Side-chain swaps in a minibinder against a Eubacteriales heme-degrading domain-containing protein

The starting design is a helical minibinder of 66 residues that meets its target, a heme-degrading domain-containing protein from Eubacteriales, through two helices and nearby loops. All structures and outcomes here come from computation, and none has been tested experimentally.

Target sequence: MTSEDYIKLNEIILKQEEMLRFPQFSNRDAWELGNYMVNKVYEKKQELAIAIRKLNGNILFQHCTEGTNLNNQNWMDRKYNTVSLMERSSLGAWAVAATTGEVVSTHGLTEKDYIFCGGGFPIRLKTGEMVAVLIVSNFPHELDHDFIVKALSDWLGIDNVPEIDLSLSY

Starting design: MSLKEEYLEAVEQMPDYFKKIAKKLSEEKEISGKNFEDMTAEEVLEFLLENGAEEKLKKFLEKKNR

The predicted pose of the binder on its target:
């Protein structure tokens, strides 16, 4: 991918993050959304770890399919931390970092705790306030991200959410 | 498990993804007469290998579990 490709990718992801906002997001909503996503994973006969966490770290929902393990939890913790800090989806943060040539350590952070890798997505209210993070792990990171976006588009009933080009090398 | 078996498993896990890659590859190479929606995972894999897309399969295997 070229610098222009990363810029276009980030613009698409920014639009996804703007469009995919919630009118409200209770603890009950987290349970319902989490189960919806788990049901989609099982319907497709896929393997995925899924979590929804508040910004204070509280776990509102978590499910790990049989083909996932503690390594997926390690990825999810780092994706969660990245979304919470950068206030962007973790693929969005990856795209920005790729444009600028920055790495986790450029921000004074360590890859032990943070990662620029897709699969984390901010849960925002219509006001723009981020209230939780949706995290998945077990796919290549662009497919982790795409799974979230498609699930949220369906859940929220939002049409015409732009798609990233999955044929590119991420 | 052999590498080809790992590739087949990848296509079985993500059939829509790999079918989209195959369709785009066919358009770029001007290959006609394929109905990718009706292909089995084995047929999709063979098309990808025959048309120089093994790198996509390798990248998938390298990046899964994230």

Binder M14, Y17 and F60 gather around target L143, with F139, P140 and L166 extending this nonpolar patch. Binder K24, K56 and K63 engage the target's C-terminal stretch, D165 to Y170. The binder's own tail, N65 and R66, hydrogen-bonds through its backbone to target N72, K79, S137 and N138. Each design below is made from the best so far, the current lead, and compared with it.

Design 1. The swap is K to G at position 64, in the binder's tail, where the lysine only grazes target N138, F139 and P140. It is predicted to disfavor binding. The glycine just brushes P140, and although some polar contacts appear elsewhere, binder M14, F60 and K63 each lose a packing contact. Added flexibility may loosen the neighboring interface. The starting design remains the current lead.

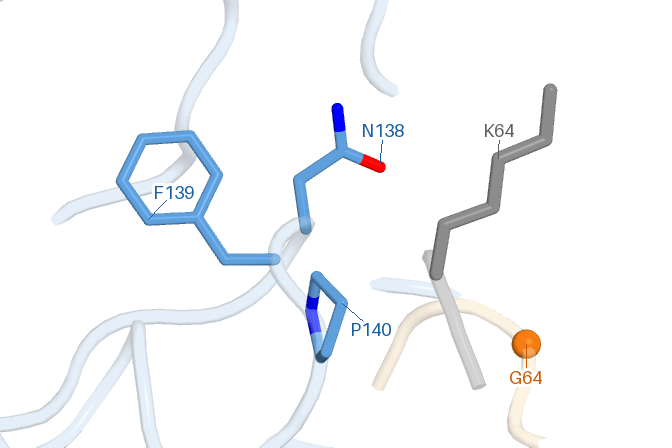
K to G at binder position 64 near target N138, F139 and P140, with the old side chain gray, the new one orange and target residues blue. Here and below, any dashes link polar atoms that lie close in one sampled model; the discussion ignores those that don't recur across predictions.

Design 2. The swap is N to G at position 65, whose backbone hydrogen-bonds to target N72 and N138. Introduced into this binder, it is a predicted improvement. The same bonds persist, so the contacts do not explain the gain. Glycine may simply fit a tight spot or adopt the required backbone shape more easily. This design becomes the current lead.

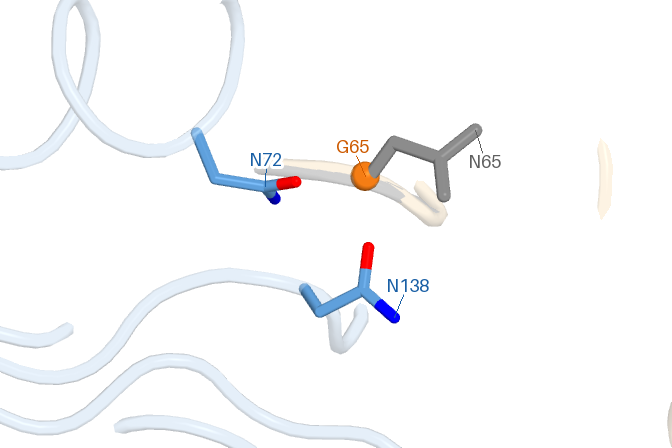
N to G at binder position 65, with target N72 and N138.

Design 3. The swap is Y to F at position 17, in helix 2, where the tyrosine lies against target L143 and L166. The binder ends up binding better in the prediction. The phenylalanine keeps both leucines and also reaches target Y170. Binder K56 shifts from target S167 to Y170, and binder K20 gains a salt bridge to target D165. A ring without a hydroxyl probably suits these nonpolar surroundings better. The swap is carried forward.

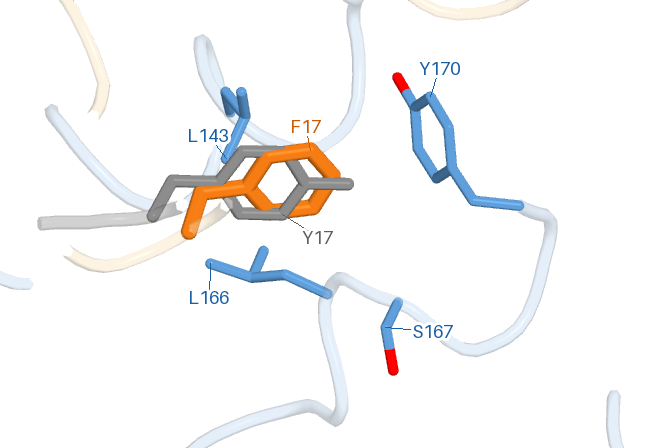
Y to F at binder position 17, with target L143, L166, S167 and Y170.

Design 4. The swap is K to I at position 59, in helix 4, where the lysine rests on target Y170 and hydrogen-bonds to the backbone of S169. Its predicted influence on binding is neutral. The isoleucine gives up the hydrogen bond but still meets Y170, suggesting that a hydrocarbon side chain is enough here. The current lead is unchanged.

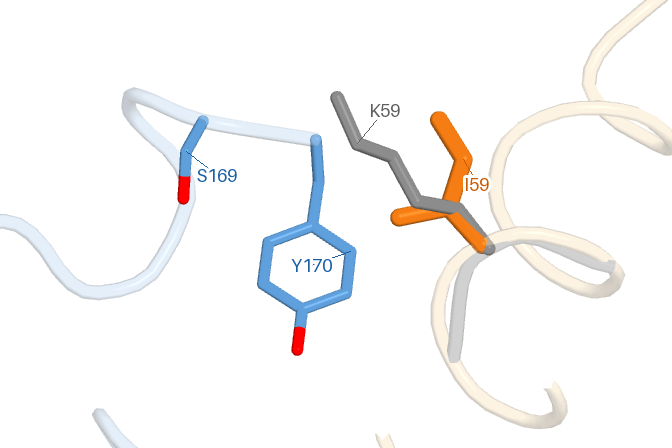
K to I at binder position 59, with target S169 and Y170.

Design 5. The swap is K to W at position 63. This helix 4 lysine touches target P140 and Y170, forms a salt bridge with E142 and hydrogen-bonds to S169. The change is a predicted setback. The tryptophan sits against P140 and H141 and loses the other partners. A rigid, uncharged ring apparently cannot replace the lysine's combination of packing and charge pairing, and the swap is dropped.

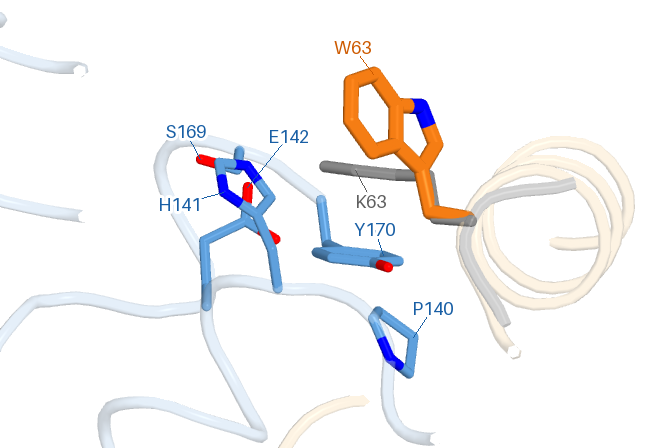
K to W at binder position 63, with target P140, H141, E142, S169 and Y170.

Design 6. The swaps are I to T at position 21, which touches target S167 from helix 2, and K to S at position 59, which contacts target S169 and Y170. With this pair, the binder is expected to bind worse. T21 has no lasting hold on the target, while S59 keeps only the Y170 contact. Both side chains are smaller and offer less nonpolar surface, and either could be responsible. Neither is kept.

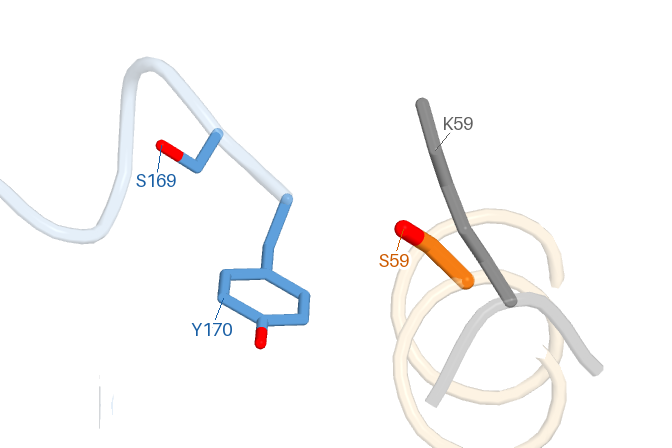
K to S at binder position 59, with target S169 and Y170.

Design 7. The swaps are K to M at position 64, which skims target N138 to P140, and R to Q at position 66, which leans on target W75 and bonds through its backbone to K79 and S137. Together they are predicted to favor binding. M64 settles against P140. Q66 keeps the arginine's contacts and adds packing with target H141 and a hydrogen bond to its backbone, while binder G65 gains a backbone bond to target S137. The tail seems better seated, though the credit cannot be divided between the swaps. This design becomes the current lead.

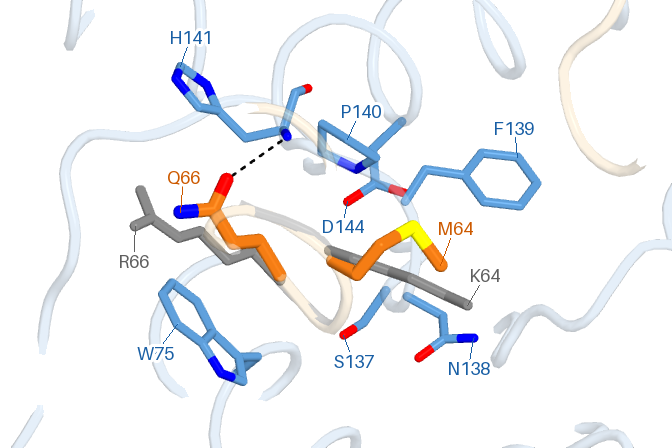
K to M at binder position 64 and R to Q at position 66, with target W75, S137 to H141, and D144.

Design 8. The swap is K to L at position 59, again replacing the lysine that contacts target S169 and Y170. It is a neutral change for predicted binding. Like isoleucine, leucine keeps Y170 and loses the bond to S169, supporting the inference that this bond is dispensable. The lysine stays.

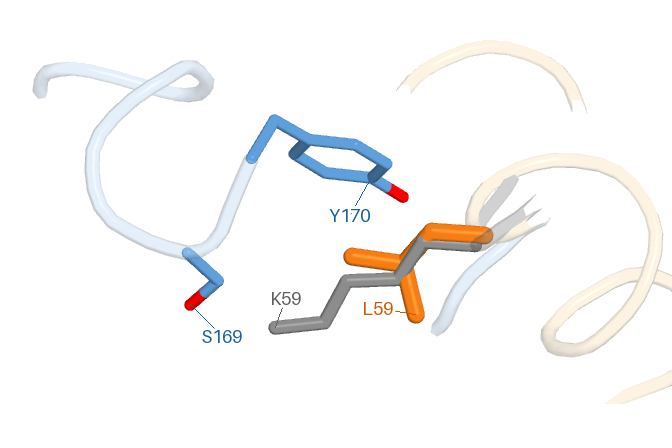
K to L at binder position 59, with target S169 and Y170.

Design 9. The swap is K to P at position 59, the same helix 4 site facing target S169 and Y170. The binder ends up with far worse predicted binding. The proline hardly reaches Y170. Since the S169 bond can be lost without cost, likelier causes are the poorer packing and distortion of the helix, because proline lacks the backbone NH that helical hydrogen bonding uses. The swap is discarded.

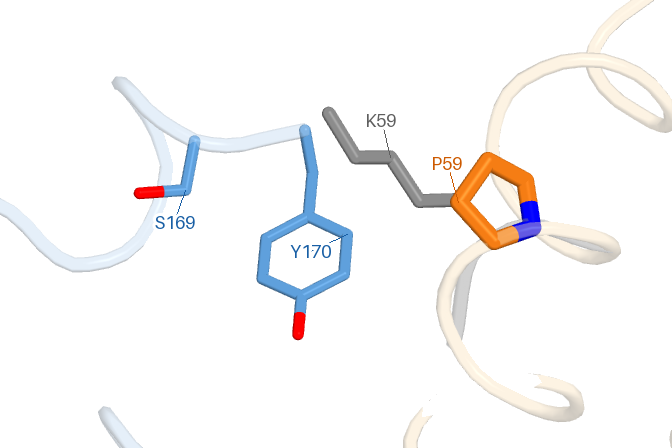
K to P at binder position 59, with target S169 and Y170.

Design 10. The swaps, both in helix 4, are K to Y at position 56, which touches target Y170 and hydrogen-bonds to its backbone, and F to V at position 60, which lies against target P140 and Y170. The pair is predicted to disfavor binding strongly. Both new residues still touch Y170, but Y56 loses the hydrogen bond and V60 no longer reaches P140. Either loss may matter, as may valine's poor fit to helices. The current lead stands.

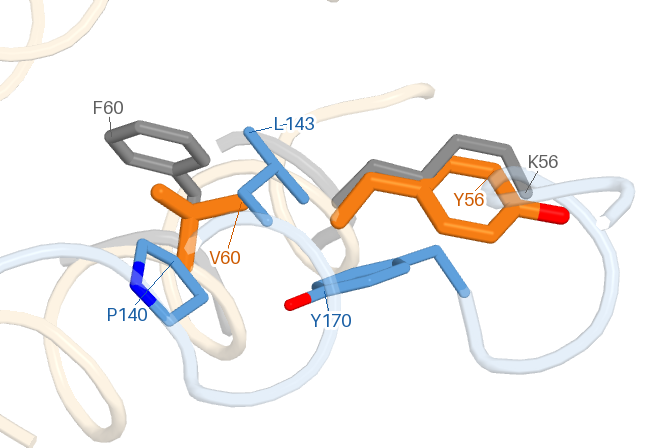
K to Y at binder position 56 and F to V at position 60, with target P140, L143 and Y170.

Design 11. The swaps are K to R at position 4, in helix 1, and E to D at position 55, in helix 4. Neither original residue has a consistent target contact. The pair is computed to be a neutral change. The replacements also stay clear of the target and preserve charge, which probably explains the lack of effect. They are not retained.

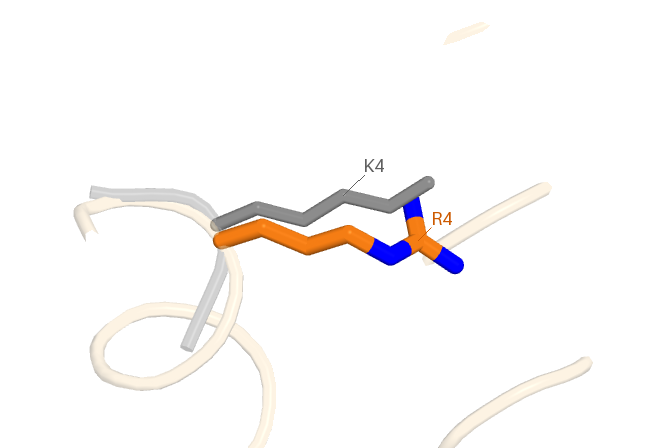
K to R at binder position 4, with no target residue near enough to be shown.

Design 12. The swap is G to W at position 65, whose backbone now hydrogen-bonds to target N72, W75, S137 and N138. The binder is predicted to end up binding worse. The tryptophan preserves those bonds and adds packing against N72, so lost bonds are not the cause. Glycine outperforms both asparagine and tryptophan, which suggests that a side chain here brings crowding or backbone strain. The glycine stays.

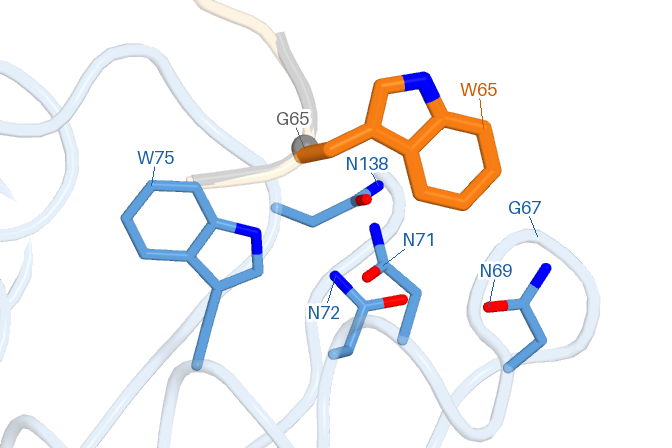
G to W at binder position 65, with target G67, N69, N71, N72, W75 and N138.

Design 13. The swaps are K to D at position 56, which contacts the backbone and body of target Y170, and M to L at position 64, which rests on target P140. They are predicted to disfavor binding strongly. D56 still touches Y170 but loses the hydrogen bond, L64 only brushes N138 and P140, and binder F60 loses Y170. Aspartate may be repelled by the target's terminal carboxylate, and branched leucine may fit less well than methionine, but the effects are not separated. Both are dropped.

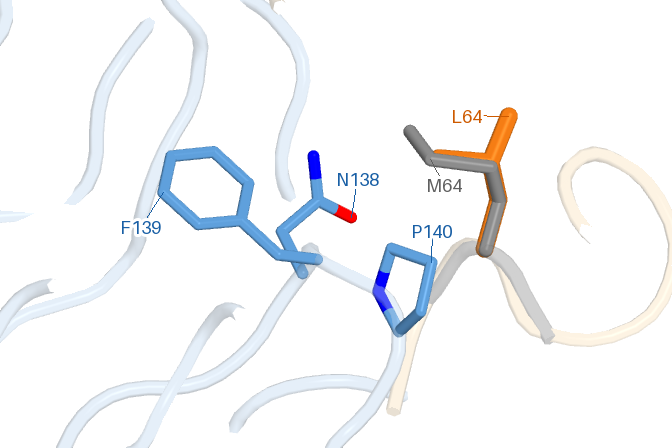
M to L at binder position 64, with target N138, F139 and P140.

Design 14. The swaps are F to Y at position 17, which touches target L143, L166 and Y170, and F to Y at position 60, which touches target P140 and Y170. They are a predicted setback. Both rings lose Y170, with Y60 meeting P140 and L143 instead, and binder K56 and K59 lose their hydrogen bonds to the target's end. Design 3 suggests that the hydroxyl at 17 contributes, while the effect of Y60 alone is unknown. Both phenylalanines stay.

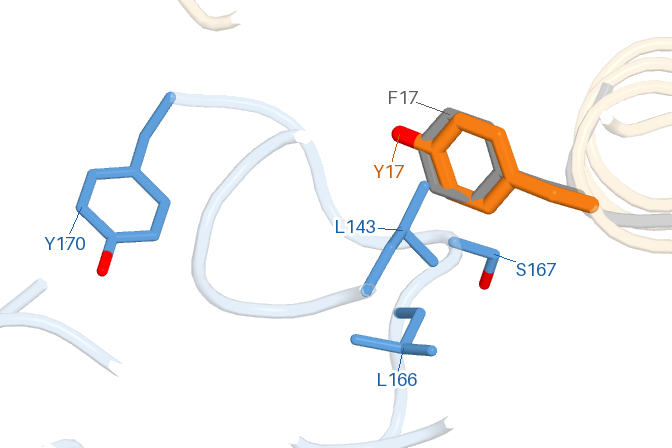
F to Y at binder position 17, with target L143, L166, S167 and Y170.

Design 15. The swap is K to W at position 63, now in the lead carrying M64 and Q66, where the lysine touches target P140 and Y170 and pairs with E142. Predicted binding is again worse. This time the tryptophan lies against P140, S169 and Y170. The two placements differ, but both forfeit the E142 salt bridge, pointing to a role for the charge, though bulk may also count. The lysine stays.

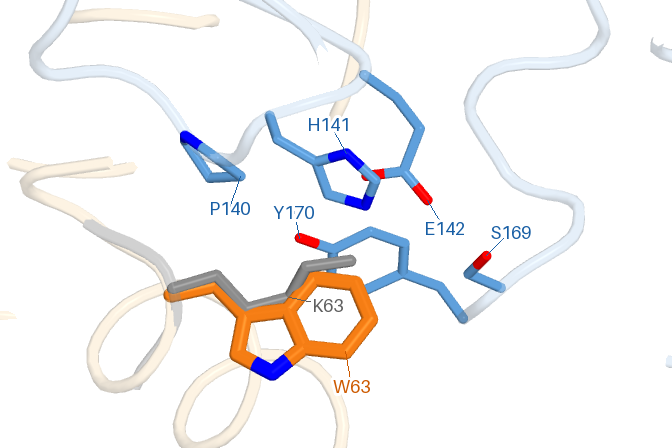
K to W at binder position 63, with target P140, H141, E142, S169 and Y170.

Design 16. The swap is K to E at position 24, where the helix 2 lysine forms a salt bridge with target D165 and a hydrogen bond with S167. Its predicted influence is neutral. The glutamate keeps the S167 bond despite placing a like charge beside D165. The salt bridge therefore seems to add little, perhaps because water screens it. The swap is not adopted.

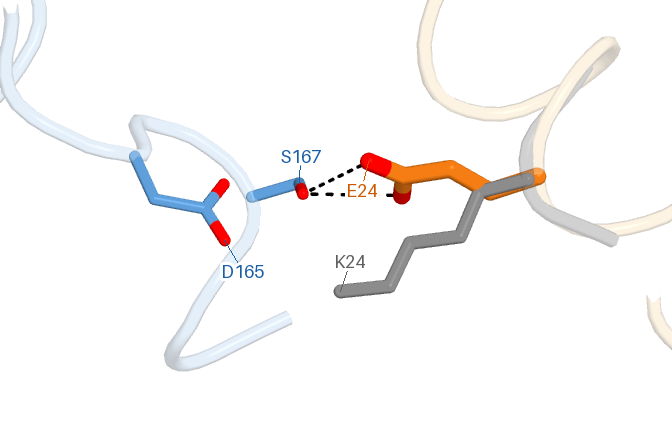
K to E at binder position 24, with target D165 and S167.

The best design overall is design 7, which carries F17, M64, G65 and Q66. It is predicted to bind far better than the starting design, and its interface is modelled with confidence.

Final design: MSLKEEYLEAVEQMPDFFKKIAKKLSEEKEISGKNFEDMTAEEVLEFLLENGAEEKLKKFLEKMGQ

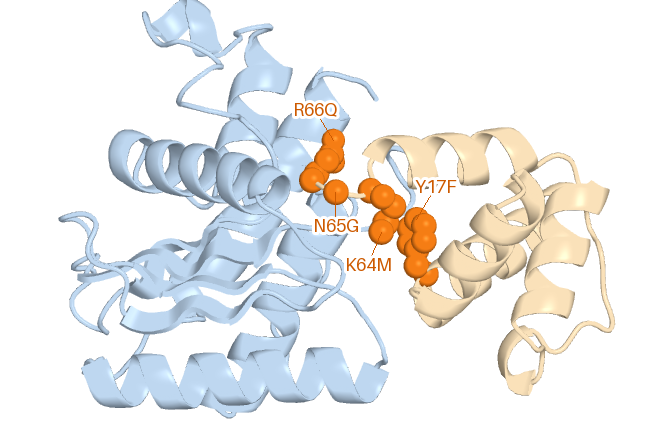
The final complex, with the target pale blue, the binder pale orange and the side chains that differ from the start as orange spheres.

Against this target, the predictions favor nonpolar coverage of F139, P140, L143, L166 and Y170, supplied by binder M14, F17, F60 and M64. Position 17 prefers phenylalanine to tyrosine. They also favor a tail that binds target N72, W75, K79, S137 and N138 through its backbone, with glycine at binder position 65, flanked by the jointly introduced M64 and Q66. Binder position 63 does better with a lysine that can reach target E142. Binder K56 and F60 appear worth keeping, although they are changed only in paired swaps. Position 59 accepts lysine, isoleucine or leucine against target Y170, and position 24 tolerates either charge. The predictions argue against proline at 59, tryptophan at 63 or 65, glycine at 64, and shrinking 21 and 59 together to small polar residues.